The starting design is an antibody Fv that sits against strands and loops of a cold-shock protein from Altererythrobacter, mainly through its heavy-chain CDRs and CDR-L3.

Target: MRVFGTVRGFDCEAGTGFLGPEIGGLLIPFRRIDVLRDNDAEIFKSQRLSYEVEETGCGGQQAVNLRIA

Starting design: VH: EVQLVESGGGLVQPGGSLRLSCAASGFNISGHYIHWVRQAPGKGLEWVAEFIMISGIRYYADSVKGRFTISADTSKNTAYLQMNSLRAEDTAVYYCARERSHKYNYFLGNYFEYWGQGTLVTVSS VL: DIQMTQSPSSLSASVGDRVTITCRASQSIYYPLAWYQQKPGKAPKLLIYSTSNLQSGVPSRFSGSRSGTDFTLTISSLQPEDFATYYCQQAFSTILTFGQGTKVEIK

Here is the predicted structure of the unmutated complex.
Amino acid sequence: MRVFGTVRGFDCEAGTGFLGPEIGGLLIPFRRIDVLRDNDAEIFKSQRLSYEVEETGCGGQQAVNLRIA
Amino acid sequence: EVQLVESGGGLVQPGGSLRLSCAASGFNISGHYIHWVRQAPGKGLEWVAEFIMISGIRYYADSVKGRFTISADTSKNTAYLQMNSLRAEDTAVYYCARERSHKYNYFLGNYFEYWGQGTLVTVSS
Amino acid sequence: DIQMTQSPSSLSASVGDRVTITCRASQSIYYPLAWYQQKPGKAPKLLIYSTSNLQSGVPSRFSGSRSGTDFTLTISSLQPEDFATYYCQQAFSTILTFGQGTKVEIK
């Protein structure tokens, strides 16, 4: 199920960031490598992404299959 | 230089309405998060609302949800807080604030680098 | 929502003292926490962002750290201009919350 969120911050050295879900709630981690399409696309604060939520083995969540919306 | 100036505070009866303004200068509000944070007299800080203008997303504290609406007029570079159904517990100095500016923002979350000087709202019979 | 329990609510200290203020998160959080200083009649001033990073212009006597759900602001040698109220603020959620504040007074 695809949902929407906004980039809250991104660590370009680590290639990781967090999204604020549009519907509200805890921030959701994501990786640059999981952002689909143009790998040269800059990830920046306030950017709106669509994504899918995947549960991790430790009971957490991560965003996958992210696209610039 | 970045500046935020709040206005529109005053005395209002319970159940009344008031609109606060936050005039911004030195940056374009459309590229940033604008927040309202309030502080009741002699009390601590309470976050109230956020507007992420580029994406059109708004968030509210549970204490104001359904009663307050954050908005903006980008042509005037001004954010607003419409406050309806006001209660005595809404009495506070209201600050507008903007997040710390960093192109990449290596550390997550909203950190309020810029604050206005506040505008007082008093809700009293 | 994430609640931040700040302690102590007030303290008295002398110039030169080491001061430690703690915020405890109501659930496990790892990253975005800020510390603010506020003097009477003034807007808050950002001191520390992202748990341990000093905001530009903030003296190096201020430091921030984390151990589990406990976040700590430390002032290594208290100065006269440091008498103020301090707040922590979490941003691990789209709902932001502050600690209730710690008033630091001169002894």

All structures are modeled, and the effects on binding are estimates that no experiment has tested. Numbering is sequential along each chain. Binder residues are marked VH or VL, and unmarked residues belong to the target.

In CDR-H2, VH E50 forms a salt bridge with target R8, and VH Y59 hydrogen-bonds to the P21 backbone. VH Y33 in CDR-H1 rests against R8, K45 and S46, while CDR-H3 reaches F10, E42 and K45. CDR-L3 pairs backbone to backbone with the target loop at G25 and L27.

## Candidate 1

VH Y104P with VL S93N is predicted to be beneficial. Proline gives up contact with E42, and asparagine touches G25 without serine's hydrogen bond. VH K103 loses its salt bridge to E42, while VH E99 gains one to K45. This rearrangement may outweigh the local losses. Both swaps enter the incumbent, the best design so far.

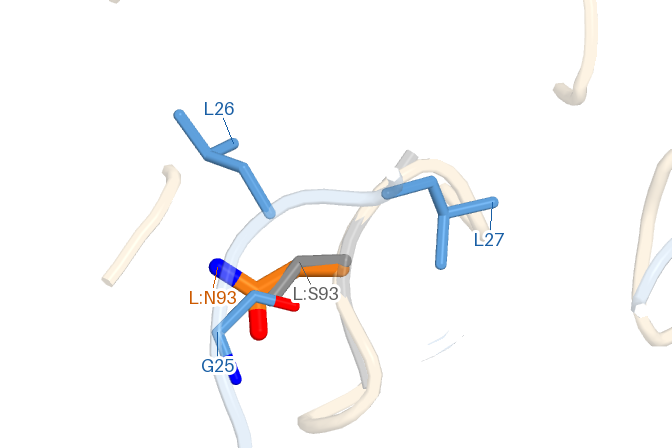
VL S93N is shown near G25, L26 and L27, with the old side chain gray, the new one orange and target residues blue. Only one of the repeated predictions is pictured each time, with dashes for its possible hydrogen bonds; some don't hold up in repeat predictions, and the text doesn't count them.

## Candidate 2

VH H102D with VL F92Y is predicted to be neutral. Histidine and aspartate both merely graze K45. Tyrosine reproduces phenylalanine's contacts with F18 and L27, suggesting that the hydroxyl adds little here. The incumbent stays.

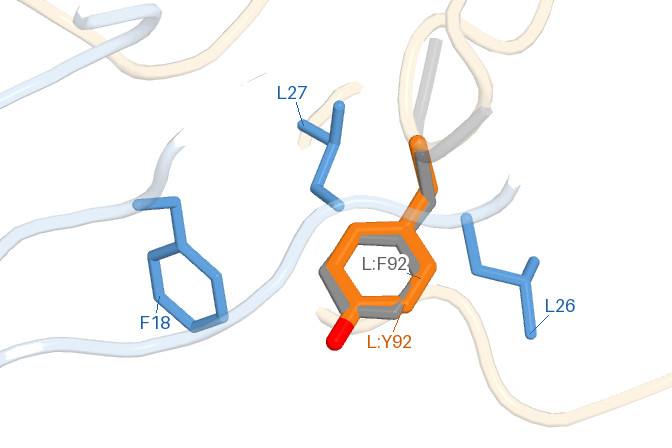
VL F92Y appears beside target F18, L26 and L27.

## Candidate 3

With VH G109D and VL Y30H, predicted affinity is lower. Aspartate replaces a backbone hydrogen bond to K45 with a salt bridge, but histidine loses tyrosine's contact with F18. Packing also recedes at VH Y33 and VH Y59, perhaps costing more than the charge pair returns.

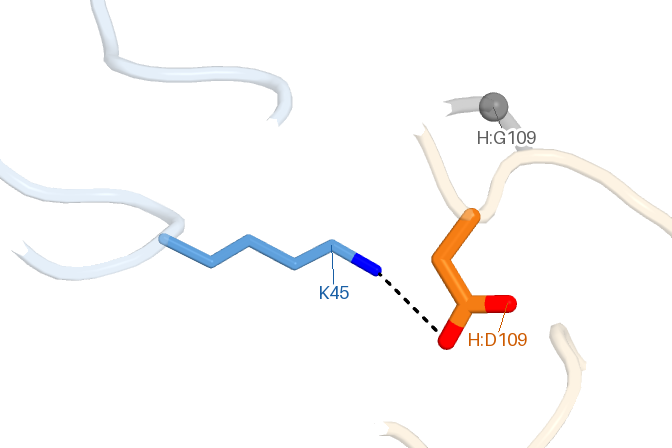
VH G109D is shown with target K45.

## Candidate 4

Pairing VH N105F with VL Q27W is predicted to be deleterious. The VH swap loses a backbone hydrogen bond with F10, and tryptophan lacks glutamine's contact with L26. Neither bulky ring appears to find a surface to settle against.

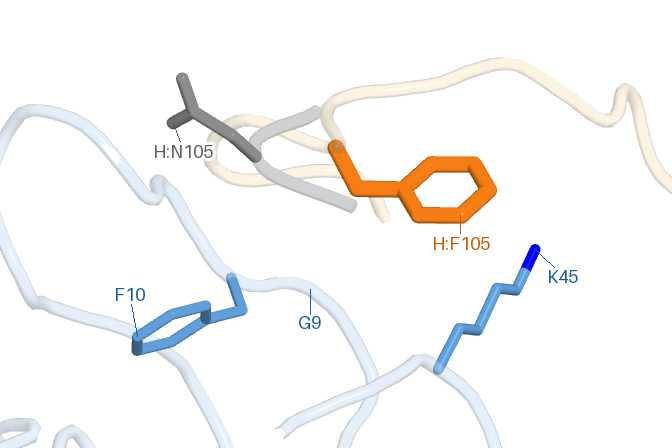
VH N105F appears near target G9, F10 and K45, with the old binder laid onto the new pose.

## Candidate 5

Predicted affinity is much lower with VH I54P and VL T94Y. The isoleucine only brushes S46, whereas the threonine grips G25 through both backbone and side chain. Tyrosine loses those hydrogen bonds and retains only contact with G24. It may be too large for this glycine-rich loop, and proline may also distort CDR-H2.

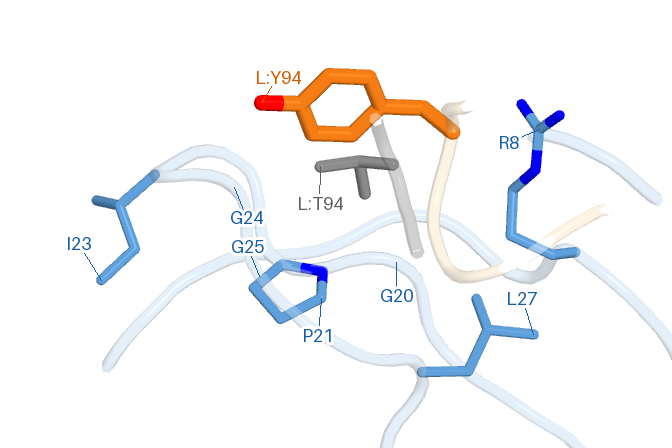
VL T94Y is shown among target residues including G20, G24 and G25.

## Candidate 6

VH Y59Q with VH E99K is predicted to be strongly deleterious. No reliable binding arrangement emerges, so only the old contacts offer clues. The tyrosine hydrogen-bonds to the G20 and P21 backbones, and the glutamate pairs with K45, which a lysine would probably repel.

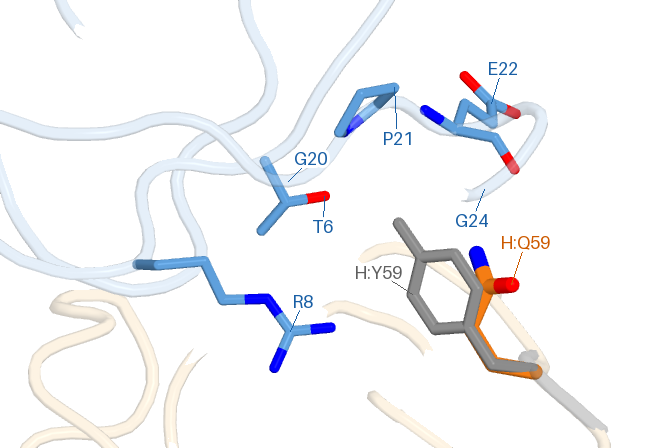
VH Y59Q is laid onto the incumbent's pose near target G20, P21 and E22.

## Candidate 7

VH Y59F and VH N105D together lower predicted affinity. Aspartate preserves the backbone bond with F10. Phenylalanine still lies against E22 and G24 but has no hydroxyl to bond with G20 and P21. That loss is a plausible cause, though the added charge may contribute.

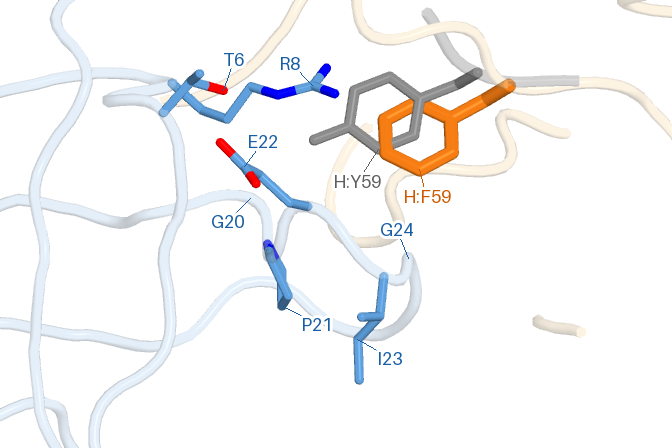
VH Y59F appears with target G20, P21, E22 and G24.

## Candidate 8

With VH N105G and VL N93P, predicted affinity falls sharply. The original asparagines meet F10 and G25, respectively, but the variant cannot be placed with confidence. Glycine may loosen CDR-H3, while proline may bend CDR-L3 away from its backbone pairing.

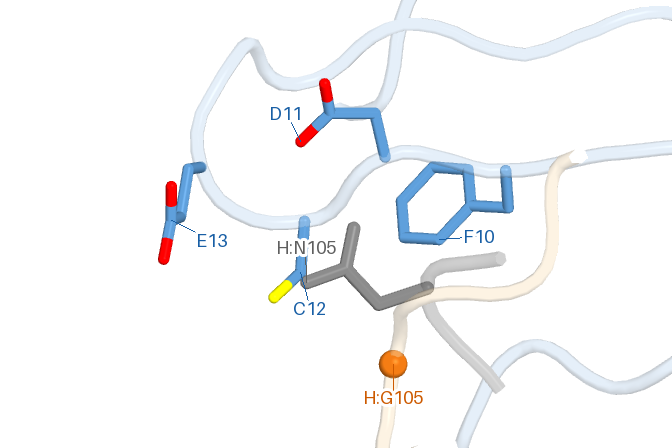
VH N105G is shown beside target F10 through E13.

## Candidate 9

VH Y106W with VL F92I is predicted to be deleterious. Tryptophan reaches D11, where tyrosine only skims F10. Isoleucine keeps the backbone bond with L27 but loses the ring's packing against F18 and L27, suggesting that this hydrophobic patch prefers an aromatic partner.

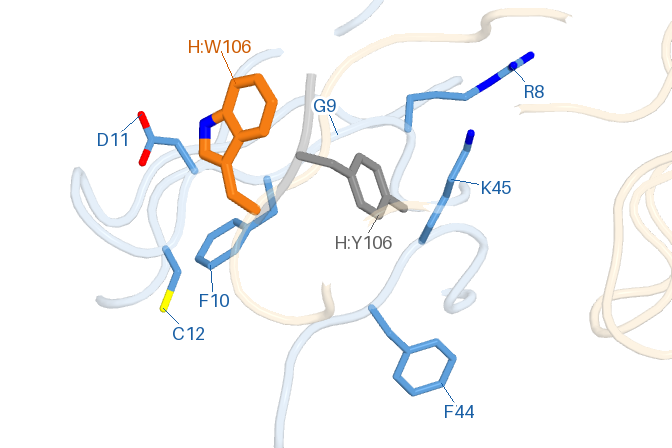
VH Y106W appears near target F10, D11 and C12.

## Candidate 10

Predicted affinity is far lower for VH Y59H with VL T94P. The modeled complex is too uncertain to interpret. Histidine may fall short of the G20 and P21 backbones, and proline lacks both the amide hydrogen and the hydroxyl that threonine can offer G25.

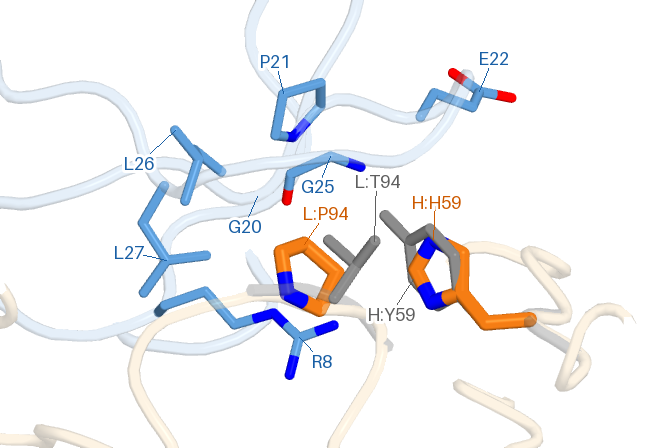
VL T94P and VH Y59H are laid onto the incumbent's pose near target G20, P21 and G25.

## Candidate 11

VH Y33N with VL F92Y is predicted to be beneficial. Asparagine sheds the ring's packing but still hydrogen-bonds to S46, which VH I52 now touches. The VL tyrosine preserves the contacts with F18 and L27. Its presence in neutral candidate 2 hints that VH Y33N matters more, although neither swap is tested alone. Both join the incumbent.

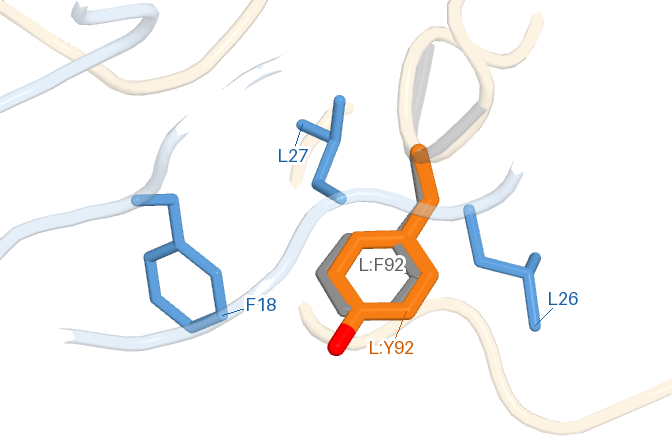
VL F92Y is shown against target F18, L26 and L27.

## Candidate 12

With VH R100N and VH P104Y, predicted affinity is higher. Arginine scarcely reaches K45, whereas asparagine bonds to it through the backbone. Removing a positive charge near that lysine may also help. The restored tyrosine packs against E42 and hydrogen-bonds to it, contacts that proline lacks. This candidate becomes the incumbent.

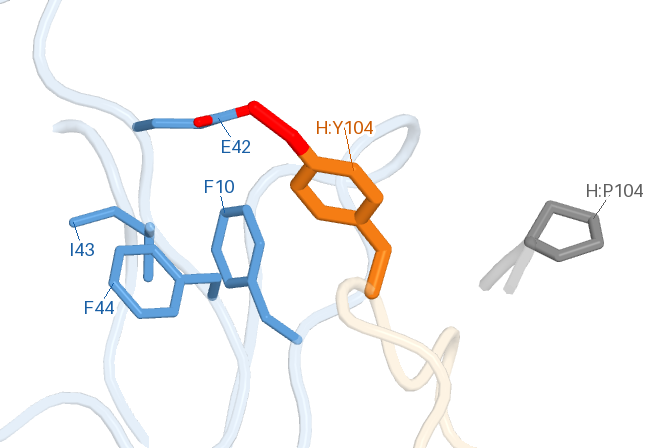
VH P104Y appears near target E42, I43 and F44, with the old binder laid onto the new pose.

## Candidate 13

VH Y106I with VL T94V leaves predicted affinity about unchanged. The VH contact shifts from C12 to D11. Valine, shaped much like threonine, loses the hydroxyl's bond but keeps the backbone pairing with G25 and adds contact with R8. New contacts from VH F107 may also compensate. Neither swap is kept.

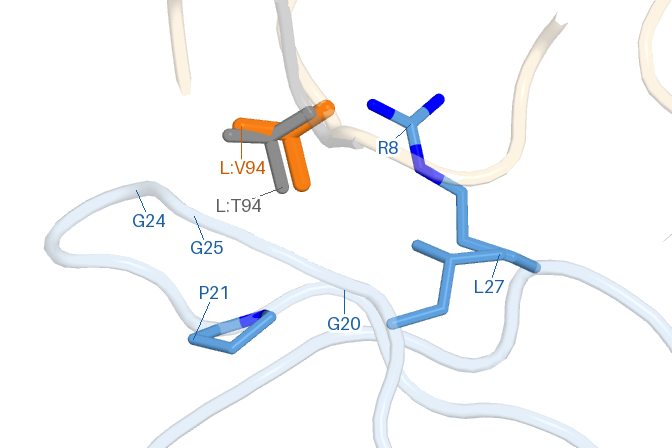
VL T94V is shown with target R8, G20, G24 and G25.

## Candidate 14

Combining VH N100F with VL N93D is predicted to be strongly deleterious. Phenylalanine loses the backbone bond to K45. Aspartate still touches G25 and L26, but VL Y31 loses its packing against F18 and L27. A charge beside hydrophobic L26 may be costly, though the contacts do not fully explain so large a drop.

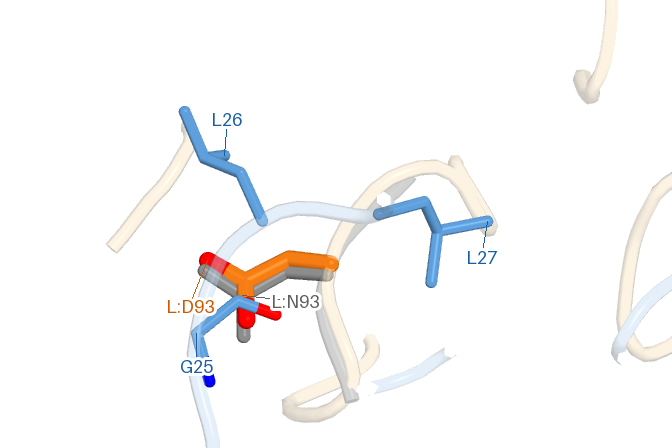
VL N93D appears beside target G25, L26 and L27.

## Candidate 15

Predicted affinity is lower with VH Y104N and VL Y31M. The VH tyrosine engages E42, while the VL tyrosine bonds to the R8 backbone and covers F18 and L27. Neither replacement holds a steady contact, and nothing is gained elsewhere, which probably accounts for the decline.

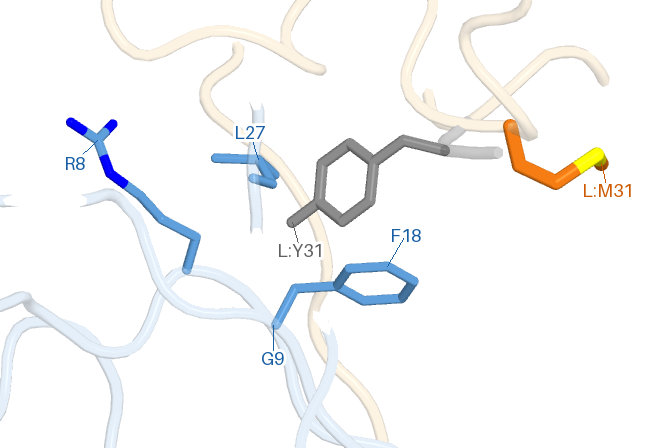
VL Y31M is shown near target R8, F18 and L27.

## Candidate 16

VH I57Y with VH E99Q is predicted to be strongly deleterious. Modeling yields no dependable placement. Tyrosine may crowd E22 where isoleucine fits, and uncharged glutamine cannot preserve the salt bridge to K45.

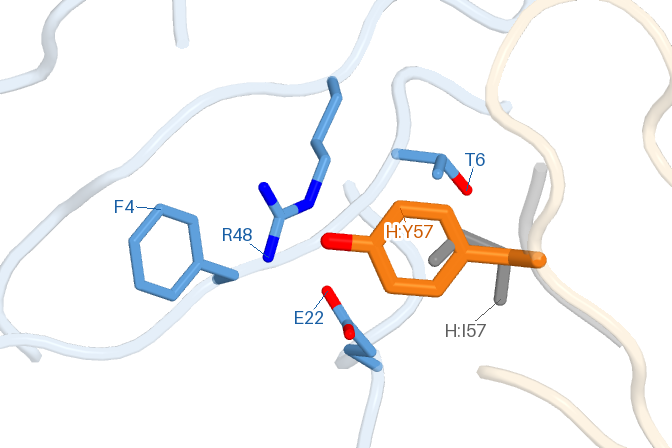
VH I57Y is laid onto the incumbent's pose near target F4, T6, E22 and R48.

## The final design

Candidate 12 is the best overall, with much higher predicted affinity than the start. It carries VH Y33N, VH R100N, VL F92Y and VL S93N, while VH 104 is back to its original tyrosine.

Final design: VH: EVQLVESGGGLVQPGGSLRLSCAASGFNISGHNIHWVRQAPGKGLEWVAEFIMISGIRYYADSVKGRFTISADTSKNTAYLQMNSLRAEDTAVYYCARENSHKYNYFLGNYFEYWGQGTLVTVSS VL: DIQMTQSPSSLSASVGDRVTITCRASQSIYYPLAWYQQKPGKAPKLLIYSTSNLQSGVPSRFSGSRSGTDFTLTISSLQPEDFATYYCQQAYNTILTFGQGTKVEIK

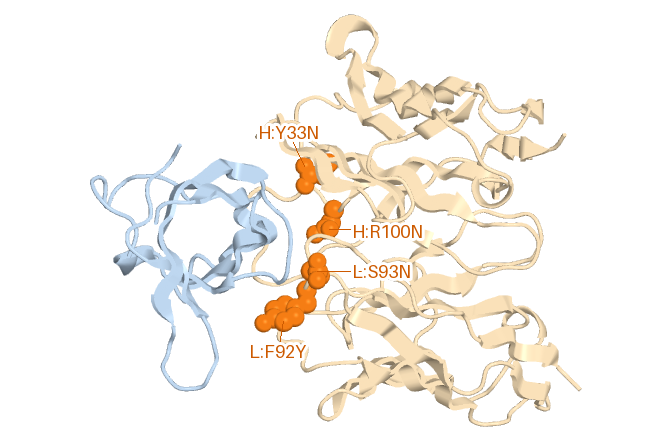
The final complex shows the target in pale blue and the binder in pale orange, with side chains that differ from the start as orange spheres.

## What this target wants

Because swaps come in pairs, preferences at single positions are inferences. The predictions favor acidic partners for the target's basic residues: VH E99 for K45 and, though never varied, VH E50 for R8. They favor tyrosine at VH 59, where the hydroxyl reaches the G20 and P21 backbones, and aromatic rings at VL 31 and VL 92 over F18 and L27. Tyrosine at VH 104 suits E42, although an improved candidate does without it.

Compact, uncharged side chains are favored elsewhere: asparagine at VH 33, VH 100 and VL 93, facing S46, K45 and G25, and threonine or valine at VL 94 to maintain backbone pairing with G25. The predictions argue against proline at VL 93 or VL 94, a bulky ring at VL 94, replacing VH Y59, and neutralizing or reversing the charge of VH E99.